# Side-chain substitutions in a nanobody against a fungal ABM domain

The starting design was a nanobody (VHH) modelled against an ABM domain-containing protein from Sordariomycetes. No experiments were involved: all structures and binding effects were computed.

Target sequence: MSASKPELAFQVTIHLAPEDVDKFLEISRPAFERIKSEPGLTFFELYRSPEDPGALSWSEKWTESIEYILQEHVNKDYMKEYLAATEPMFTKPREVKFLNPIGPPFYYQKA

Starting design: DVQLQESGGGLVQAGGSLRLSCAASGSISDLFLIGWWRQAPGKEREFVARITRRGSTRLADSVKGRFTISIDSAENTLALQMNRLKPEDTAVYYCFALGSRLYWGQGTQVTVSS

Predicted complex (target, then binder):
């Protein structure tokens, strides 16, 4: 038995004063820990930009739809708290790209 | 813990002005940032404005040019000056602060009549 599940990726970039990056990581840590318990989340990784020290990015992959992310996930209590705490720290609005994986041969992860 | 108390809300006609204040139980200079969110009935919370401990301000696009945020160091209060008010500014306005965590005031009602 198998079912085709939605595959969704999205990438987020946020913009902080460079000296505020550590505070952002401190304040956001509970949300990044809690999200690991979401059954639909299959990947995330947070990155720093080498050329822009105040820019942070991350990628997420989900077995859920865009509609689920926008209508249900972001409205969970821990997500609301995270958004309310972190959005005021940004120097400009966050950037989000919703993407669909292309699939093999354009996917590879070494074990 | 930080306690926040708003004041200055009320009823005003469109085009009018109001000044909201938020008093903090500790020195505002010890907070990472302090500001305002608002929530209209049946709508999601909307960011309004914040000022950081370094004095950097940010306002939402919907209020730029009409609202001004400032700190009164002598009174240890945050102020939001709201000019040219519109009916769509009607909401409960919440003072918030980011320190060791996120702190919220109880909110003050602003009603703008047409």
């Amino acid at each position: 038995m198998s079912a085709s599940k939605p595959e969704l990726a999205f990438q987020v970039t946020i913009h902080l004063a460079p000296e505020d990056v550590d505070k952002f990581l401190e304040i956001s840590r509970p949300a990044f820990e809690r999200i690991k318990s979401e059954p639909g989340l299959t990947f995330f990784e947070l990155y720093r930009s080498p050329e822009d020290p105040g820019a942070l990015s991350w990628s997420e992959k989900w077995t859920e739809s865009i509609e689920y992310i926008l209508q249900e996930h972001v409205n969970k209590d821990y997500m609301k708290e995270y958004l309310a705490a972190t959005e005021p720290m940004f120097t400009k609005p966050r950037e989000v790209k919703f993407l669909n994986p292309i699939g093999p041969p354009f996917y590879y992860q070494k074990a | 813990d930080v306690q926040l108390q708003e004041s200055g809300g009320g009823l005003v006609q469109a085009g009018g002005s109001l000044r909201l204040s938020c008093a903090a139980s500790g020195s505002i200079s010890d907070l990472f940032l302090i500001g305002w969110w608002r929530q209209a009935p049946g709508k999601e919370r909307e960011f309004v404005a914040r000022i950081t401990r370094r004095g950097s301000t940010r306002l939402a696009d919907s209020v730029k040019g009409r609202f001004t945020i400032s700190i009164d160091s002598a009174e240890n209060t945050l102020a939001l000056q709201m000019n040219r008010l519109k009916p769509e500014d009607t909401a409960v306005y919440y003072c918030f602060a980011l320190g060791s965590r996120l702190y919220w005031g109880q909110g003050t009602q602003v009603t703008v009549s047409s």

Residues are numbered sequentially along each chain, without an antibody numbering scheme. The binder sat on a largely helical surface, with its L33, W37, F47, R50 and F96 gathered around target P88. Its CDR3 reached target K23, I27, A84, A85 and M89, while its CDR2 arginines met acidic side chains and backbone. Each candidate was built from, and compared with, the best design so far, termed the incumbent.

## 1. L98F + L102I

In the binder's CDR3, L98 lay against target I27 and M89, and L102 against A84 and A85. With L98F + L102I, the binder was predicted to hold the target far less firmly, and the pair was discarded. No reliable pose emerged. Phenylalanine may have been too bulky, but this candidate could not separate the two substitutions.

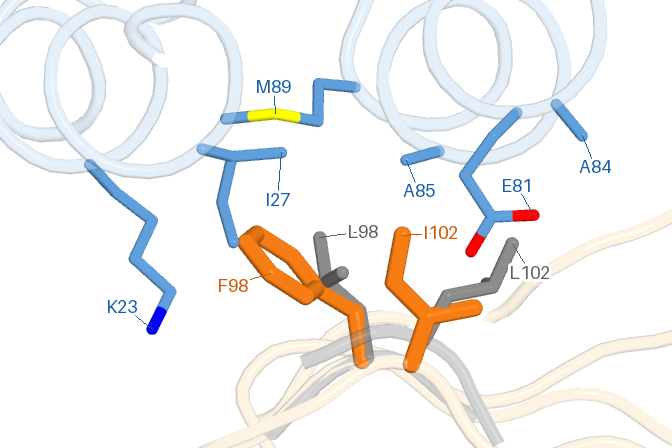
L98F + L102I laid onto the incumbent's pose near target I27, A84, A85 and M89, with old side chains gray, new ones orange and target residues blue. Here and below, any dashes link polar atoms that lie close in one sampled model; the text counts only contacts that most of the models share.

## 2. F96Y

F96, in CDR3, rested on target P88. F96Y yielded a binder with a far weaker predicted grip and was rejected. Its placement was uncertain. Tyrosine adds only a hydroxyl, which suggested little room for extra bulk or polarity beside the proline.

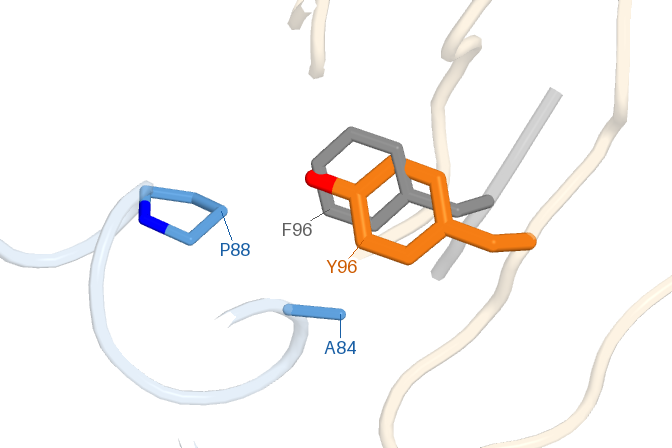
F96Y beside target A84 and P88.

## 3. F32M

F32, in CDR1, touched target D20, K23 and M89. When F32M was introduced, the modelled binder became a far looser partner, so phenylalanine stayed. No dependable pose was found. Methionine is hydrophobic but flexible, and may have been a poor replacement for a flat ring lying across these side chains.

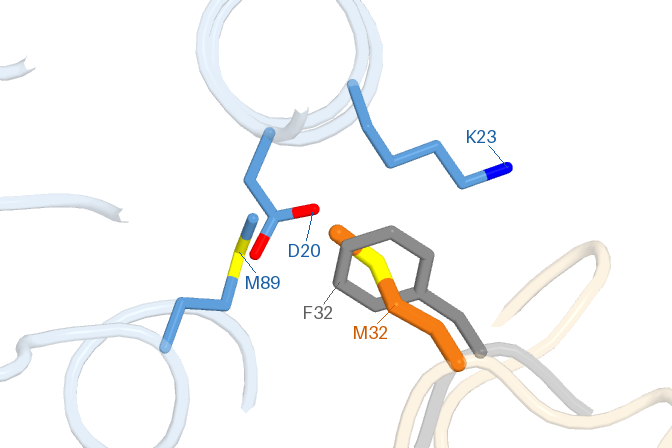
F32M near target D20, K23 and M89.

## 4. L98M

L98M alone altered the CDR3 leucine spanning target I27 and M89. It probably left the binder binding far less tightly, according to the prediction, and was dropped. The complex could not be placed with confidence. Since methionine is nonpolar and similar in size, leucine's branched shape seemed to matter.

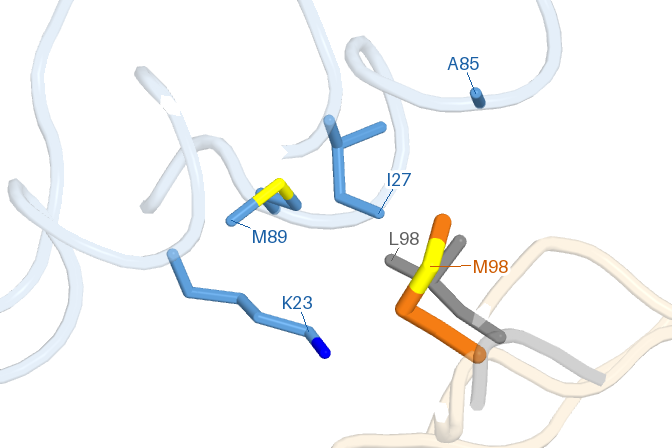
L98M near target I27, A85 and M89.

## 5. F96H

F96H put a smaller, polar ring at the CDR3 contact with target P88. With it, the binder's computed hold was far weaker, and the incumbent stood. No trustworthy pose resulted. As with tyrosine, aromatic character was apparently insufficient when the ring carried polar atoms.

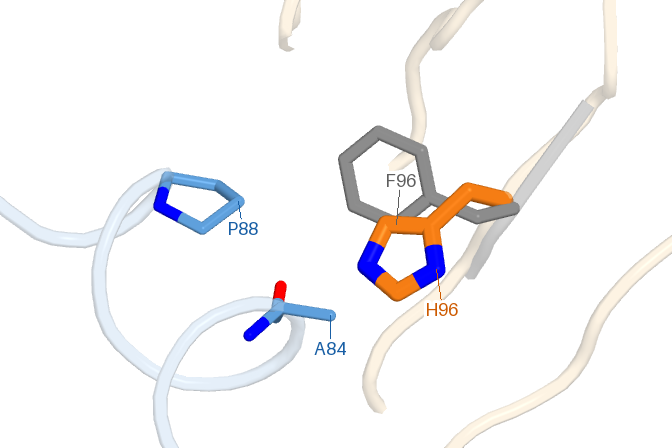
F96H laid onto the incumbent's pose beside target A84 and P88.

## 6. R58P

R58, in CDR2, hydrogen-bonded to the backbone of target E87 and F90, where a helix gives way to a loop. R58P yielded a binder predicted to grip far less firmly and was set aside. Its pose was unresolved. Proline cannot donate those hydrogen bonds and might also have distorted the binder's backbone.

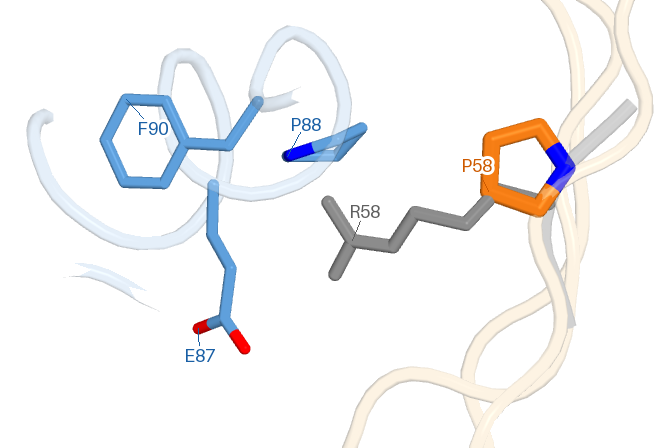
R58P laid onto the incumbent's pose near target E87, P88 and F90.

## 7. L98N

L98N placed an amide where the CDR3 leucine met target I27 and M89. Once it was introduced, the target was expected to find the binder a far looser partner, and leucine was retained. No credible pose emerged. Asparagine is branched but polar, so this site appeared to need hydrophobicity as well as shape.

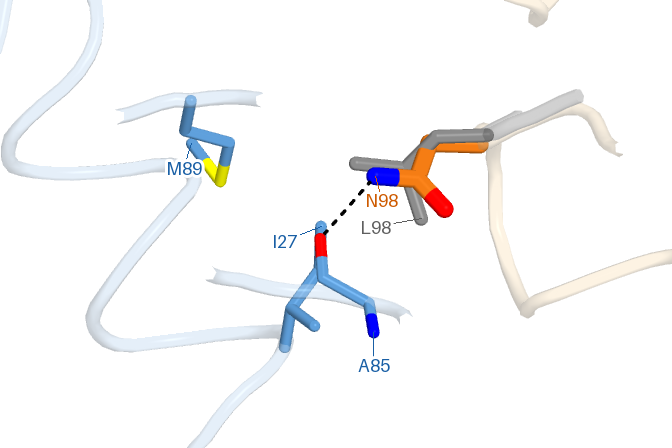
L98N near target I27, A85 and M89.

## 8. F32N

F32N exchanged the CDR1 ring touching target D20, K23 and M89 for a short amide. The prediction was that it left binding far weaker, and it was not kept. Again the placement was unreliable. Despite the charged neighbours, broad ring contact seemed more useful here than a small polar group.

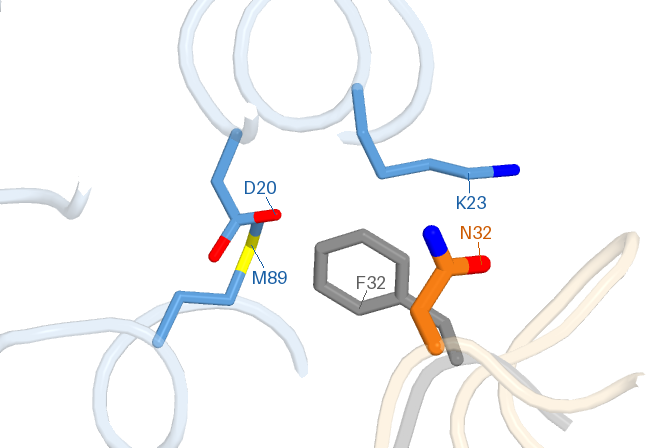
F32N near target D20, K23 and M89.

## 9. G99D

G99, in CDR3, hydrogen-bonded through its backbone to target K23. With G99D, the binder was predicted to hold the target more firmly, and this candidate became the incumbent. The backbone bond persisted, and the binder's framework W37 gained contact with target E87. Aspartate may have restrained the loop or complemented the lysine's charge, although no salt bridge appeared.

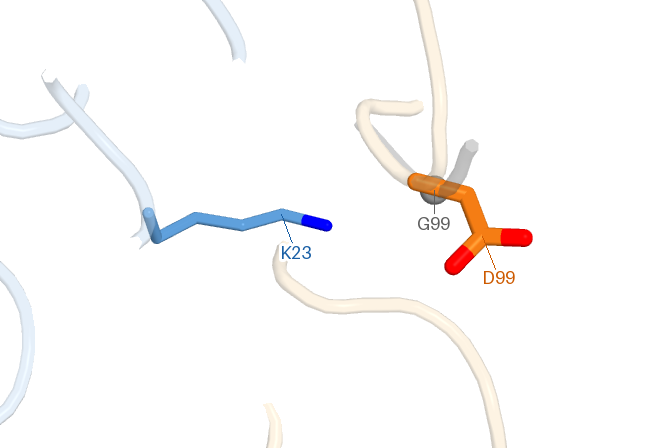
G99D beside target K23.

## 10. L102I

In the new incumbent, CDR3 residue L102 lay on target E81, A84 and A85. L102I yielded a binder with a firmer computed grip and was carried forward with G99D. Isoleucine kept the same partners, while binder L98 reached target A85 and binder R101 formed a salt bridge with target E81. Branching nearer the backbone may have seated CDR3 better against the helix. This also pointed to L98F as the liability in candidate 1, though that design lacked G99D.

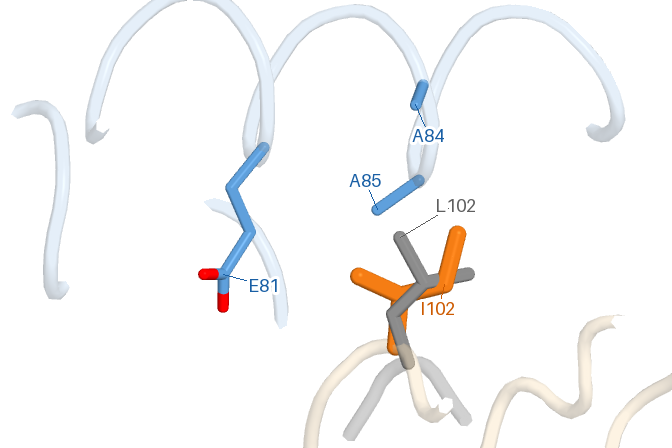
L102I against target E81, A84 and A85.

## 11. L33I

L33, in CDR1, touched target P88. When L33I was introduced, the binder remained an essentially unchanged partner in the prediction, and the incumbent stood. Isoleucine additionally reached target M89, binder F32 met target I27, and binder D99 formed a salt bridge with target K23. These contacts did not explain the absence of a gain.

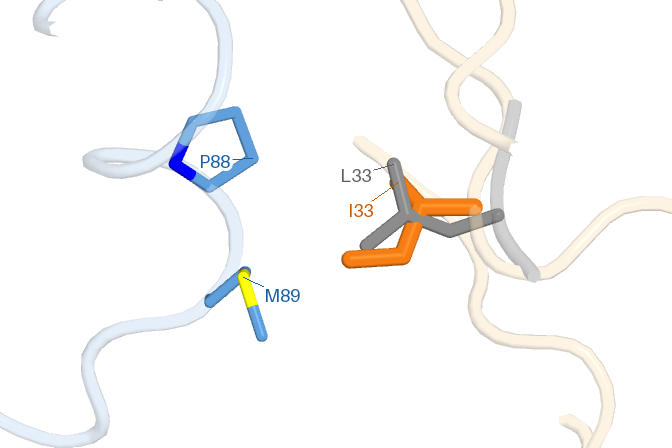
L33I beside target P88 and M89.

## 12. S100T

S100, in CDR3, only grazed target K23, E26 and I27. S100T probably left modelled binding about as tight as before and was not adopted. Threonine made the same marginal contacts, presumably because an added methyl group at the interface's edge had little to lie against.

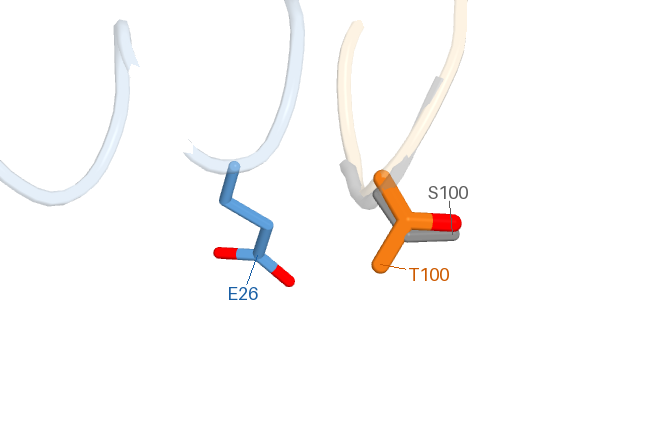
S100T near target E26.

## 13. I102N

I102, in CDR3, covered target E81, A84 and A85. With I102N, the binder was predicted to hold the target far less firmly, so isoleucine stayed. No reliable pose remained. The alanines' methyl groups offer an amide no hydrogen-bonding partner, which probably made them better suited to leucine or isoleucine.

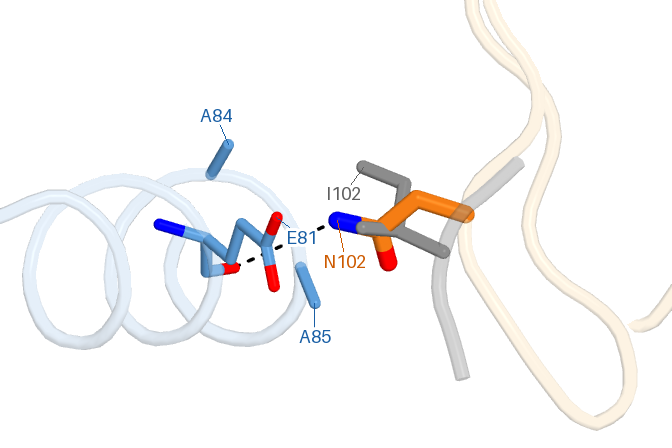
I102N near target E81, A84 and A85.

## 14. F32L + R58T

F32 in CDR1 contacted target D20, K23 and M89, while R58 in CDR2 bonded to the backbone of target E87 and F90. F32L + R58T yielded a far weaker computed grip and was rejected. The pose was uncertain. Losing either the ring or arginine's reach could have been responsible, as both positions had already proved sensitive.

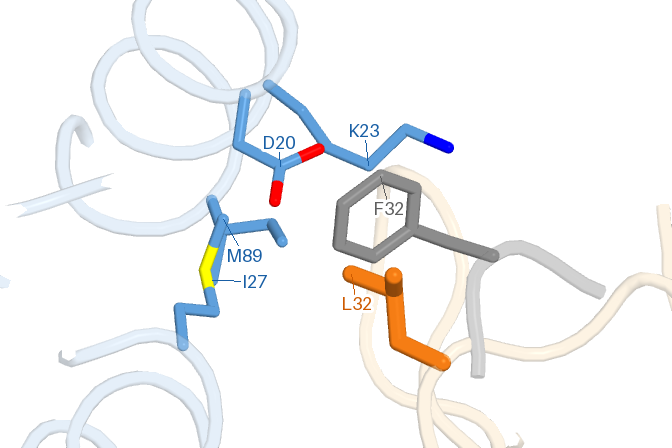
F32L near target D20, K23, I27 and M89.

## 15. L33I + S100D

L33 in CDR1 lay on target P88, and S100 in CDR3 skimmed target K23, E26 and I27. When L33I + S100D was introduced, the binder became a tighter predicted partner and replaced the incumbent. I33 touched both P88 and M89, whereas D100 only brushed K23 and I27. Binder F47 gained contact with target E87, and binder R50 a hydrogen bond to the backbone of target F90. Because L33I alone had been neutral, the gain seemed to require S100D, perhaps through attraction to K23. S100D was never examined alone, so the two may have acted together.

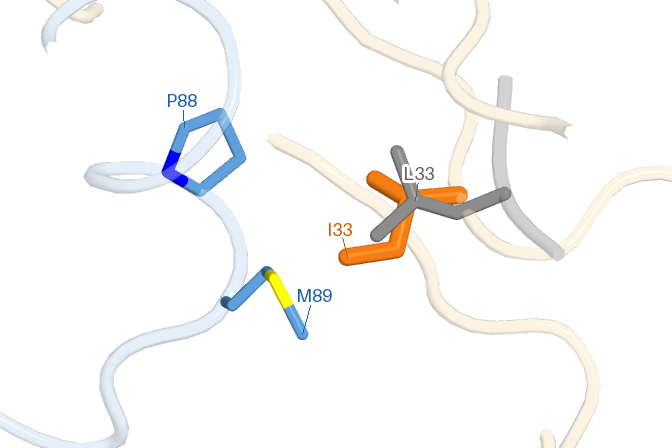
L33I beside target P88 and M89.

## 16. F96R + I102Y

Within CDR3, F96 rested on target P88, and I102 on E81, A84 and A85. F96R + I102Y probably left the binder binding far less tightly, as modelled, and neither substitution was kept. No dependable pose was obtained. A charge beside the proline or a large ring over the alanines could each have disrupted the fit.

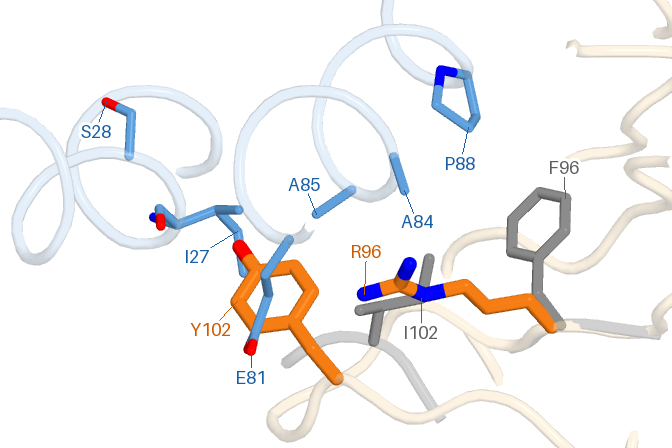
F96R + I102Y laid onto the incumbent's pose near target E81, A84, A85 and P88.

## 17. R54H

R54, in CDR2, lay along target E19 and formed salt bridges with E19 and D20. With R54H, the binder's predicted hold was weaker, and arginine was retained. Histidine, shorter and mostly uncharged, made no stable target contact. The binder also lost the F47 contact and R58 salt bridge with target E87, and the R50 bond to target F90. R54 may therefore have helped position the rest of CDR2.

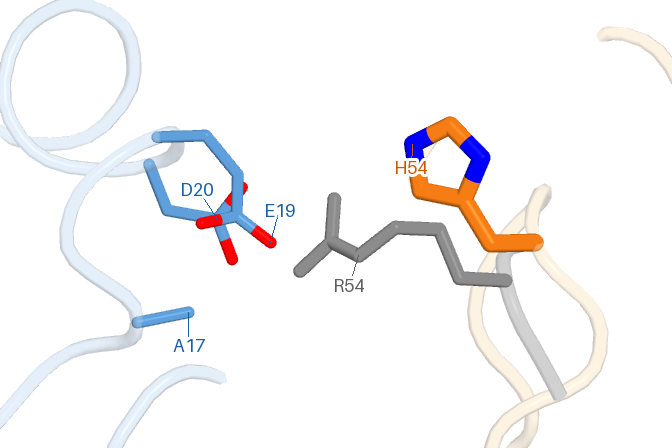
R54H near target A17, E19 and D20.

## 18. F96L

F96L replaced the CDR3 ring on target P88 with an aliphatic side chain. It yielded a binder expected to grip far less firmly and was discarded. Its pose could not be established. Taken with the tyrosine and histidine candidates, this suggested that the proline called for a ring that was both flat and nonpolar.

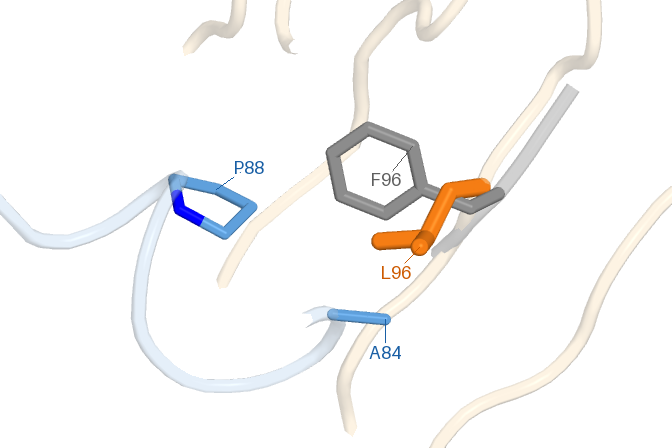
F96L beside target A84 and P88.

## What the predictions favored

The best design was candidate 15, carrying L33I + G99D + S100D + L102I. It had a confidently modelled interface and was predicted to bind far better than the starting design.

Final sequence: DVQLQESGGGLVQAGGSLRLSCAASGSISDLFIIGWWRQAPGKEREFVARITRRGSTRLADSVKGRFTISIDSAENTLALQMNRLKPEDTAVYYCFALDDRIYWGQGTQVTVSS

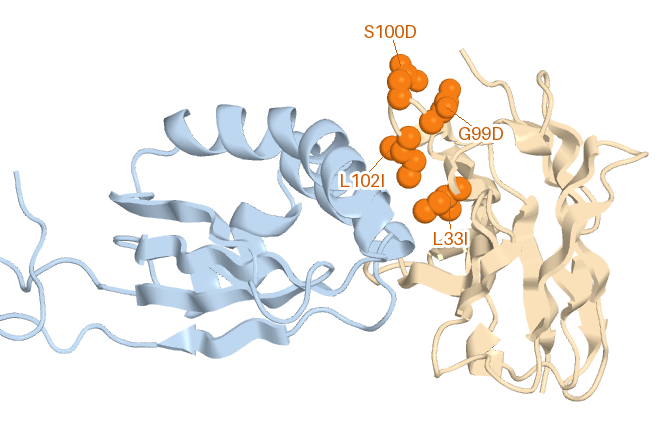
The final complex, with the target pale blue, the binder pale orange and the side chains that differ from the start as orange spheres.

The predictions favored a closely fitted nonpolar centre: phenylalanine at binder position 96 on target P88, phenylalanine at 32 across target D20, K23 and M89, leucine at 98 on target I27 and M89, and isoleucine at 102 over target A84 and A85. Binder position 33 accepted leucine or isoleucine. The binder's W37, F47, R50, R101 and W104 also contributed contacts but were never varied.

Around that centre, the predictions favored long, positively charged side chains at binder position 54, facing target E19 and D20, and at 58, reaching target E87 and the F90 backbone. Near target K23 they favored aspartate at binder position 99 and, at least alongside I33, at 100. They argued against shortening those arginines, placing polar groups in the nonpolar centre, or replacing F32, F96 or L98, even with chemically similar residues.